# A nanobody against an AsnC/Lrp ligand-binding domain

The surface covered by this nanobody consists of one face of a helix, the loops at its ends and a neighbouring stretch of chain. It mixes hydrophobic side chains with polar ones, and has glutamates at its edges. It belongs to a transcription regulator from Euryarchaeota, an AsnC/Lrp ligand binding domain-containing protein. Every structure and outcome described here was computed, and none was measured.

Target sequence: MEKDEDYERMLSNYYGEDQVMALIMLKIDTKEAEAIAHTVSQFEKVEDLFMVTGDVDIILKARFDNYKNLKSFVLDSLAPVKGIKETKTMMVVTAFKEGNQLLVPSEAKS

Starting nanobody: QVQLQESGGGLVQAGGSLRLSCAASGSISRIVSGGWYRQAPGKQREFVAISSDYGTNYAGSVKGRFTISRDNAKNTVYLQMNSLEPEDTAVYYCNVYIDSSTYWGQGTQVTVSA

Co-folded model of the target and the binder:
Amino acid sequence: MEKDEDYERMLSNYYGEDQVMALIMLKIDTKEAEAIAHTVSQFEKVEDLFMVTGDVDIILKARFDNYKNLKSFVLDSLAPVKGIKETKTMMVVTAFKEGNQLLVPSEAKS
Amino acid sequence: QVQLQESGGGLVQAGGSLRLSCAASGSISRIVSGGWYRQAPGKQREFVAISSDYGTNYAGSVKGRFTISRDNAKNTVYLQMNSLEPEDTAVYYCNVYIDSSTYWGQGTQVTVSA
Repeated sequence: MEKDEDYERMLSNYYGEDQVMALIMLKIDTKEAEAIAHTVSQFEKVEDLFMVTGDVDIILKARFDNYKNLKSFVLDSLAPVKGIKETKTMMVVTAFKEGNQLLVPSEAKS
Repeated sequence: QVQLQESGGGLVQAGGSLRLSCAASGSISRIVSGGWYRQAPGKQREFVAISSDYGTNYAGSVKGRFTISRDNAKNTVYLQMNSLEPEDTAVYYCNVYIDSSTYWGQGTQVTVSA
């Protein structure tokens, strides 16, 4: 019995080894915003955290080995934080520049 | 002005326990957030644990072995470290958030021998 190459390709993609990066937007209690930001900015997986203007209060950047670890961070680390009213997670599809460094792959077919 | 004094470090064998203390003194109201960081020789300072009015978080490498707590009546942050491993060897720094300002201690050495 032969395995379908498409099936094995789907399993490899599902369990892929690519890191996931997320921008997570938080709405928080504004009276306590600075203290909440100070707390969450110290969490191990948070690389950057900014208080912003507009419809949300905080945007943070975090990086994980896989989607499961991102999910666990949101549910087990962020959700229990007192004063977070709403969490919206946007997974980064492509990072073009990060830390003032271009990340888009150069042309490899010349 | 706020001053921090860490204590409770020292030399311990693997599997042992230590309790770190970080006492804040000066004109302060209360500790809103207290945390611990550590730095091994030649490495960057890394997060260990935080206890805040808003939540508690641990680094994955210490979760289940270390417990952070605060006693606001004594203006003190504690780190109970159990099941210590040689990889826990570092200078441990206290960090506190008081009156909208962050303060750091001078550090206490923890050495875990095999």

Residues are numbered sequentially along each chain, without an antibody numbering scheme. Each round made replacements in the baseline, meaning the best design up to that point, and was compared with it.

In the starting model, the nanobody's CDR2 lay across the site: I50 and S52 met target T39, N57 rested on target F43, and Y54 reached target E32, A35, I36 and K82. From CDR3, Y97 and T102 met target H38. Framework residues Y37, F47 and G60 covered target Q42 and E44.

## CDR2 across the helix and loops

Round 1 introduced G55T in CDR2, and the design ranked better. The glycine had only grazed target T39, whereas threonine settled against target F43 and V81. Elsewhere, binder Y37 gained nonpolar contact with target Q42, and binder I50 lost touch with F43. A small branched side chain probably filled space that glycine had left empty beside these hydrophobic residues. G55T entered the baseline.

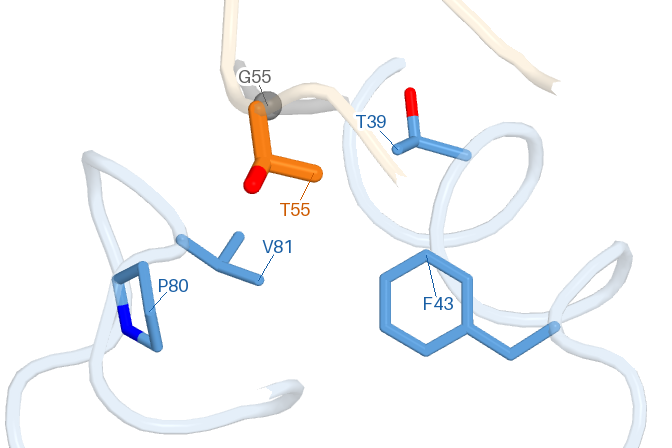
G55T beside target T39, F43, P80 and V81, with the old side chain in gray, the new one in orange and target residues in blue. In every panel, a dashed line is a polar contact in that particular model; the text goes by what most predictions agree on, which may be fewer bonds.

With I50T, also in CDR2, predicted affinity decreased sharply in round 2. Isoleucine had lain against target T39 and Q42. Threonine gave up that packing for a hydrogen bond to Q42, while binder Y37 lost both its own hydrogen bond and its packing with that glutamine. The new bond therefore came at the expense of an existing one, and the result suggested a need for hydrophobic bulk here. I50 was kept.

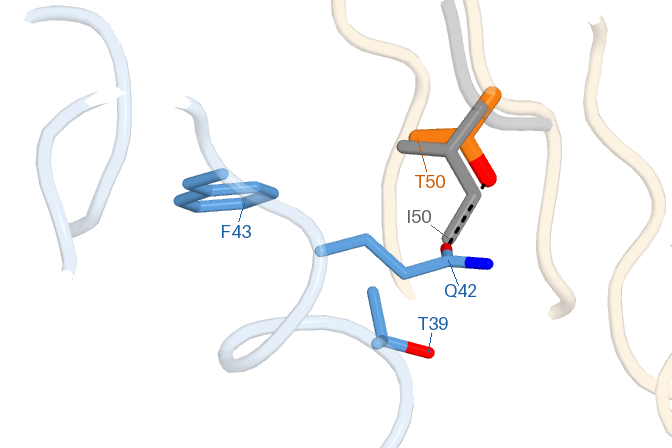
I50T with target T39, Q42 and F43.

Round 3 combined Y54K+Y97I, in CDR2 and CDR3, and ranked far worse. Binder Y54 had hydrogen-bonded to target E32 and nestled among E32, A35, I36 and K82, while binder Y97 had covered target A35 and H38. The variant could not be placed reliably on the target, so its contacts were unknown. Losing both aromatic rings may have removed too much contact surface, but the cost could not be assigned to either replacement. Both were dropped.

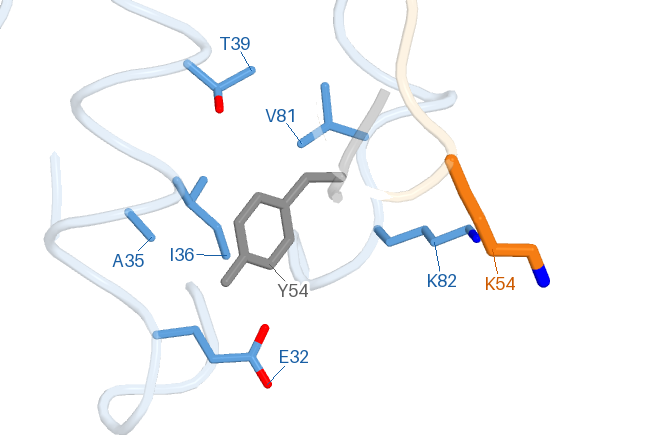
Y54K, laid onto the earlier design's pose, near target E32, A35, I36 and K82.

In round 4, T55K in CDR2 underperformed badly in silico. The threonine had fitted against target F43 and V81, and with lysine no dependable binding arrangement emerged. A long, charged side chain was plausibly a poor match for that small hydrophobic space, where it would have been hard to keep in contact with water. T55 stayed.

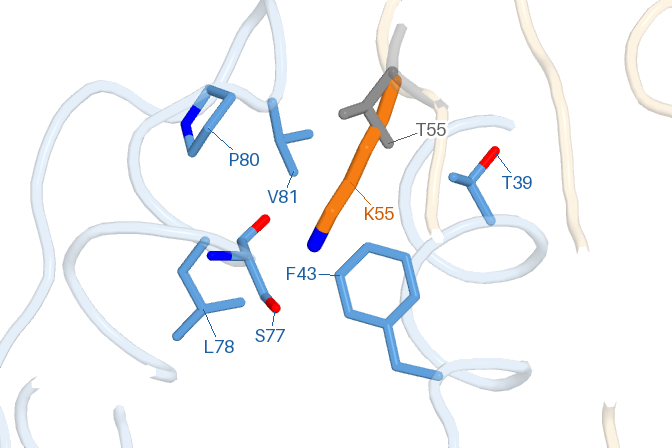
T55K, superimposed on the earlier design's pose, near target F43, P80 and V81.

D53Y, the CDR2 replacement of round 5, also ranked far worse. Aspartate and tyrosine alike made only marginal contact with target K82, and the one gain was binder I50 touching target F43 again. These contacts did not explain the loss. The aspartate may have supported the shape of the loop, and it remained in the baseline.

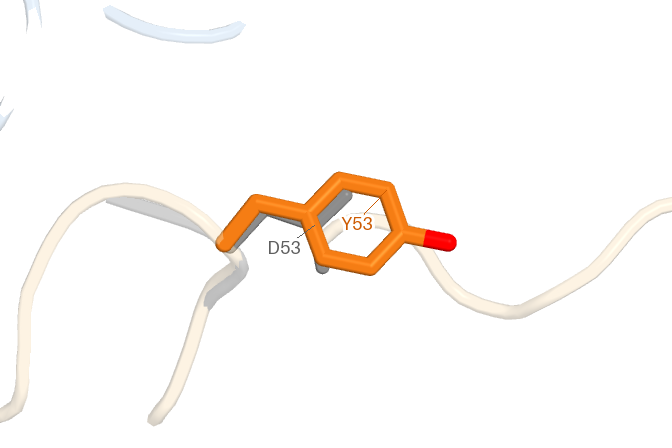
D53Y, with no target residue close enough to be drawn.

## CDR2 and CDR3 at the margins of the site

Round 6 paired T55V in CDR2 with S100R in CDR3, and predicted affinity decreased. Valine kept the threonine's contacts with target F43 and V81 and added P80. Arginine formed a salt bridge to target E34, where serine had made no steady contact. Both looked like gains, so the contacts offered no account of the outcome. Exposed salt bridges often yield little, and valine lacks threonine's hydroxyl, but neither replacement was tested alone. The pair was discarded.

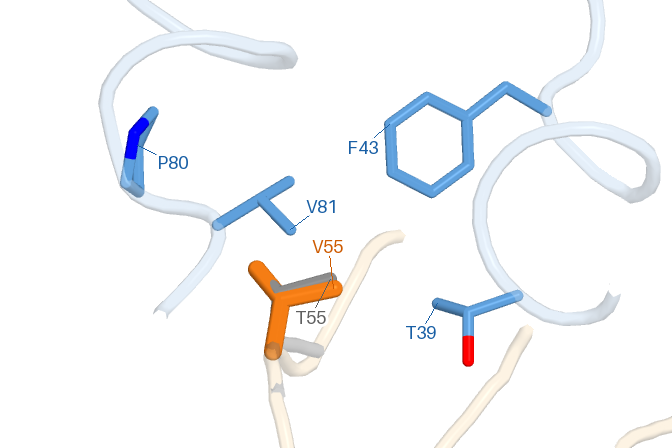
T55V with target T39, F43, P80 and V81.

The CDR2 replacement N57M ranked far worse in round 7. In the baseline, asparagine leaned on target F43 and hydrogen-bonded to target S77. Methionine touched both but lost the bond. The framework contacts changed too: binder Y37 gained a hydrogen bond to the backbone of target Q42, but Y37 and F47 no longer packed against that residue, and binder G60 lost its backbone bond to target E44. The short polar amide seemed to suit this spot, perhaps helping to keep the neighbouring framework seated. N57 was retained.

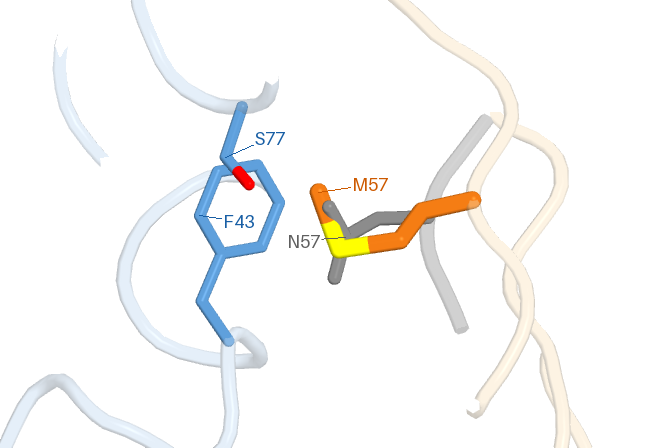
N57M with target F43 and S77.

Round 8 made T102D in CDR3, which outperformed the baseline in silico. Although the threonine had hydrogen-bonded to target H38 in the starting model, it scarcely reached it in the baseline. Aspartate both hydrogen-bonded to the histidine and lay against it. A carboxylate is a good acceptor for an imidazole NH, which probably outweighed the loss of packing between binder Y37 and target Q42. T102D was carried forward alongside G55T.

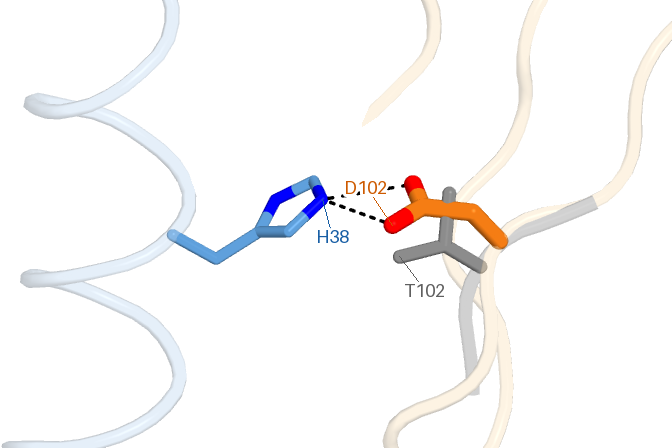
T102D with target H38.

For S33G+Y54F, in CDR1 and CDR2, predicted affinity fell steeply in round 9. Binder S33 had only brushed target H38, while binder Y54 had been hydrogen-bonded to target E32. The variant had no trustworthy placement on the target. Glycine could have loosened CDR1, and phenylalanine could not make the tyrosine's hydroxyl bond, but this round alone did not separate those possibilities. The baseline was unchanged.

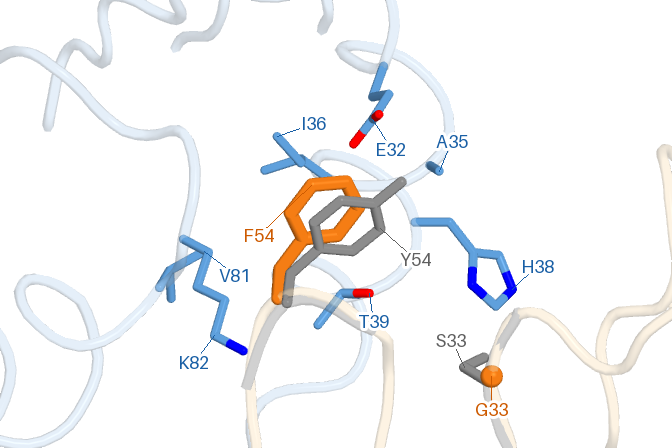
Y54F and S33G, laid onto the earlier design's pose, near target E32, A35, I36, H38 and K82.

Round 10 tried Y54F+A59R, both in CDR2, and the design ranked better. Phenylalanine lost the hydrogen bond to target E32 but preserved the packing with E32, A35, I36 and K82, along with the backbone-to-backbone bond to K82. Alanine had hardly reached target E44, whereas arginine lay along it and formed a salt bridge. Binder R30 in CDR1 also gained a salt bridge to target E32, while binder Y97 lost contact with target A35.

Positive charges now met glutamates at both ends of the site, a plausible source of the gain, although the credit could not be divided between the replacements. The tyrosine hydroxyl was dispensable in this setting, which cast suspicion on S33G in round 9 without proving it responsible. Y54F+A59R joined the baseline.

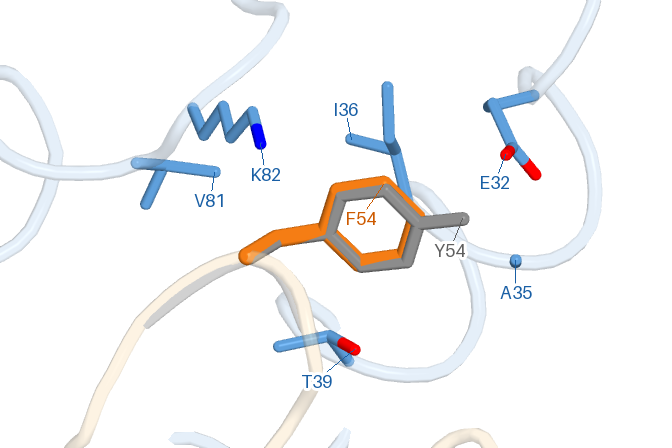
Y54F with target E32, A35, I36 and K82.

## CDR3 around target H38

D102R ranked far worse in round 11. Arginine still touched target H38 but lost the aspartate's hydrogen bond, and the nanobody shifted on the target. The salt bridge from binder R30 to target E32 disappeared, as did a hydrogen bond that binder S100 made to target E34 in the baseline. Together with round 8, this suggested that the histidine was best served by a short acceptor rather than a long cation. D102 stayed.

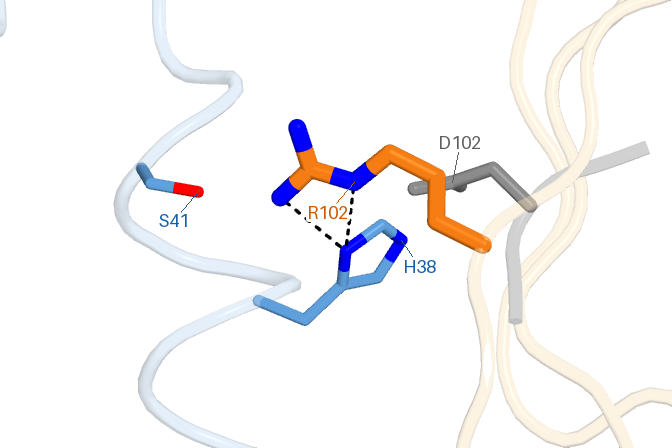
D102R with target H38 and S41.

Round 12 tested Y97N, and predicted affinity decreased greatly. The tyrosine ring had rested on target H38, while the asparagine variant gave no convincing model of the complex. A small amide probably could not replace the broad surface that the ring offered the histidine. The replacement was rejected.

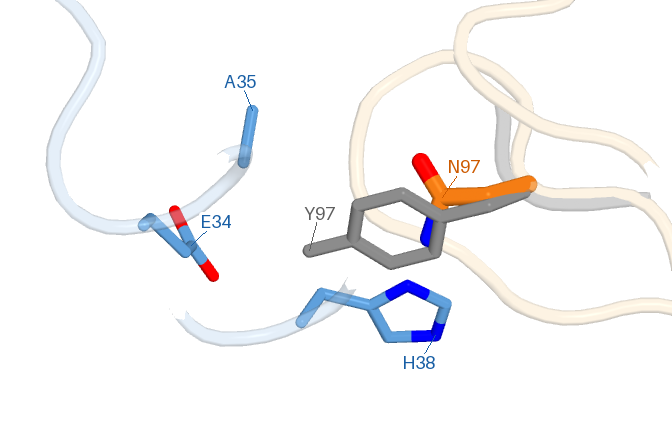
Y97N, superimposed on the earlier design's pose, near target E34, A35 and H38.

Y97F underperformed the baseline in silico in round 13. Phenylalanine lay against target H38 just as tyrosine had, so the contacts did not reveal the cause. The loss was milder than with asparagine, consistent with the ring doing much of the work and the hydroxyl adding something, possibly through the polar surroundings near target E34. Y97 was kept.

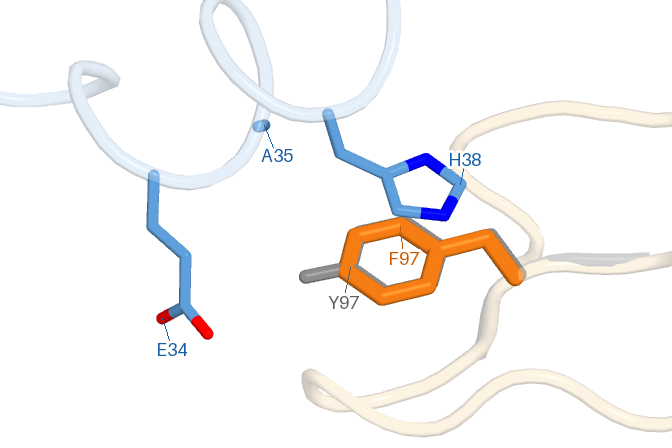
Y97F with target E34, A35 and H38.

## CDR1 and CDR2 between target E32 and E44

In round 14, R59Y in CDR2 ranked worse. Tyrosine maintained contact with target E44 but could not form the arginine's salt bridge. With no other contact changing, this suggested that the positive charge mattered beyond simply covering the glutamate. R59 remained.

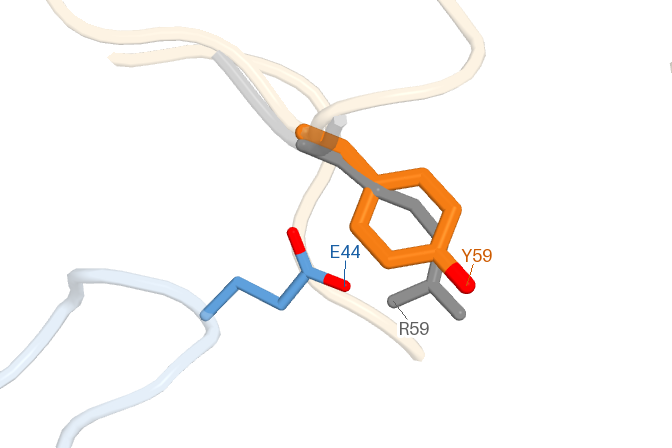
R59Y with target E44.

Round 15 brought S33N in CDR1 together with T55S in CDR2, and predicted affinity dropped markedly. Asparagine turned a glancing contact into packing against target H38 and hydrogen bonds to H38 and T39. Serine at position 55 kept target V81 but lost F43, which binder I50 picked up. The salt bridge between binder R30 and target E32 also broke. The missing threonine methyl or a disturbed CDR1 could each have outweighed the new bonds. Neither replacement was adopted.

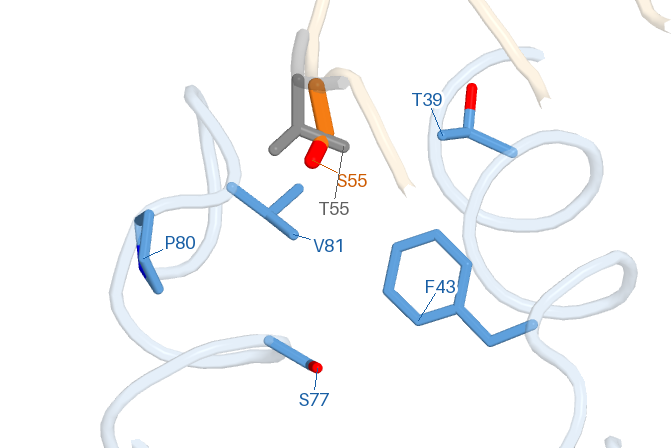
T55S with target T39, F43, S77, P80 and V81.

F54I in CDR2 underperformed by a wide margin in silico in round 16. Isoleucine kept the contacts with target A35, I36 and K82, including the backbone bond, and added T39 and V81, but no longer reached E32. Binder R30 lost its salt bridge to E32 and binder S52 lost its packing with T39, while binder Y97 gained a hydrogen bond to target E34. Hydrophobicity alone appeared insufficient here: a flat ring probably spanned the site in a way that a branched chain could not. F54 was retained.

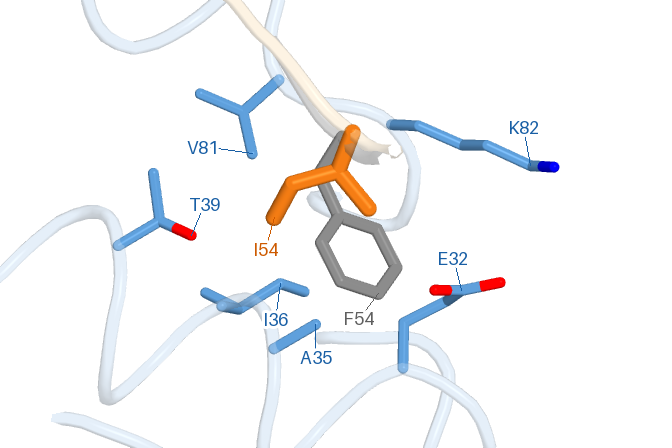
F54I with target E32, A35, I36, T39, V81 and K82.

With I50L in CDR2, the design of round 17 ranked about the same. Leucine kept the contact with target Q42 and exchanged T39 for F43, which binder F47 ceased to touch. Binder Y97 gained a hydrogen bond to target E34. In contrast to threonine in round 2, an aliphatic side chain of equal size seemed merely to redistribute the packing. The baseline kept I50.

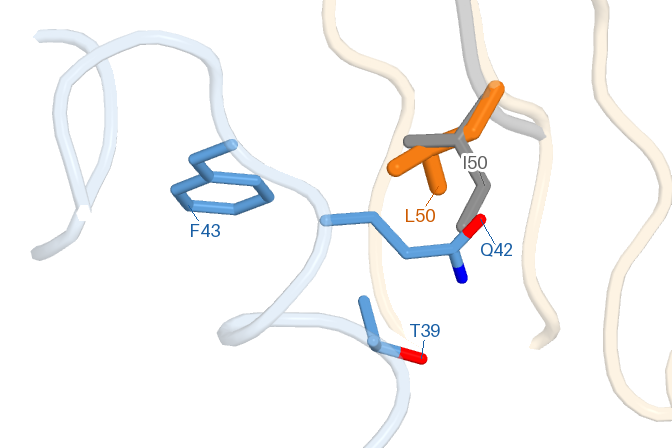
I50L with target T39, Q42 and F43.

## The interface as a whole

The best design was the one from round 10, carrying Y54F+G55T+A59R+T102D. It ranked far better than the starting nanobody, and its interface was predicted with confidence.

Final nanobody: QVQLQESGGGLVQAGGSLRLSCAASGSISRIVSGGWYRQAPGKQREFVAISSDFTTNYRGSVKGRFTISRDNAKNTVYLQMNSLEPEDTAVYYCNVYIDSSDYWGQGTQVTVSA

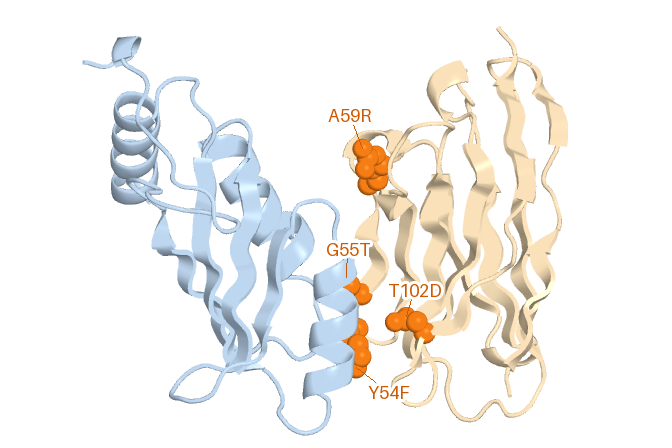
The whole final complex, with the target in pale blue, the binder in pale orange and the side chains that differ from the start as orange spheres.

The predictions favored a binder whose CDR2 fitted the middle of the site closely. That meant an aromatic ring at position 54 against target E32, A35, I36 and K82, threonine at 55 against target F43 and V81, and isoleucine or leucine at 50 against target Q42. Asparagine at 57 supplied a short polar partner for target S77. Binder S52 and the framework residues Y37, F47 and G60 supported this arrangement in the models, though they were never varied.

Around that centre, the predictions favored matched polar chemistry: arginine at 59 for target E44, and aspartate at 102 with tyrosine at 97 for target H38. Binder R30 paired with target E32, and several much poorer variants lost that pairing.

They disfavored long cations at 55 and 102, small polar residues at 50 and 97, isoleucine at 54, methionine at 57 and tyrosine at 53 or 59. Changing S33 also called for caution, although it was only ever replaced as part of a pair. A new hydrogen bond or salt bridge was not enough to raise predicted affinity, and was best judged alongside the contacts lost elsewhere.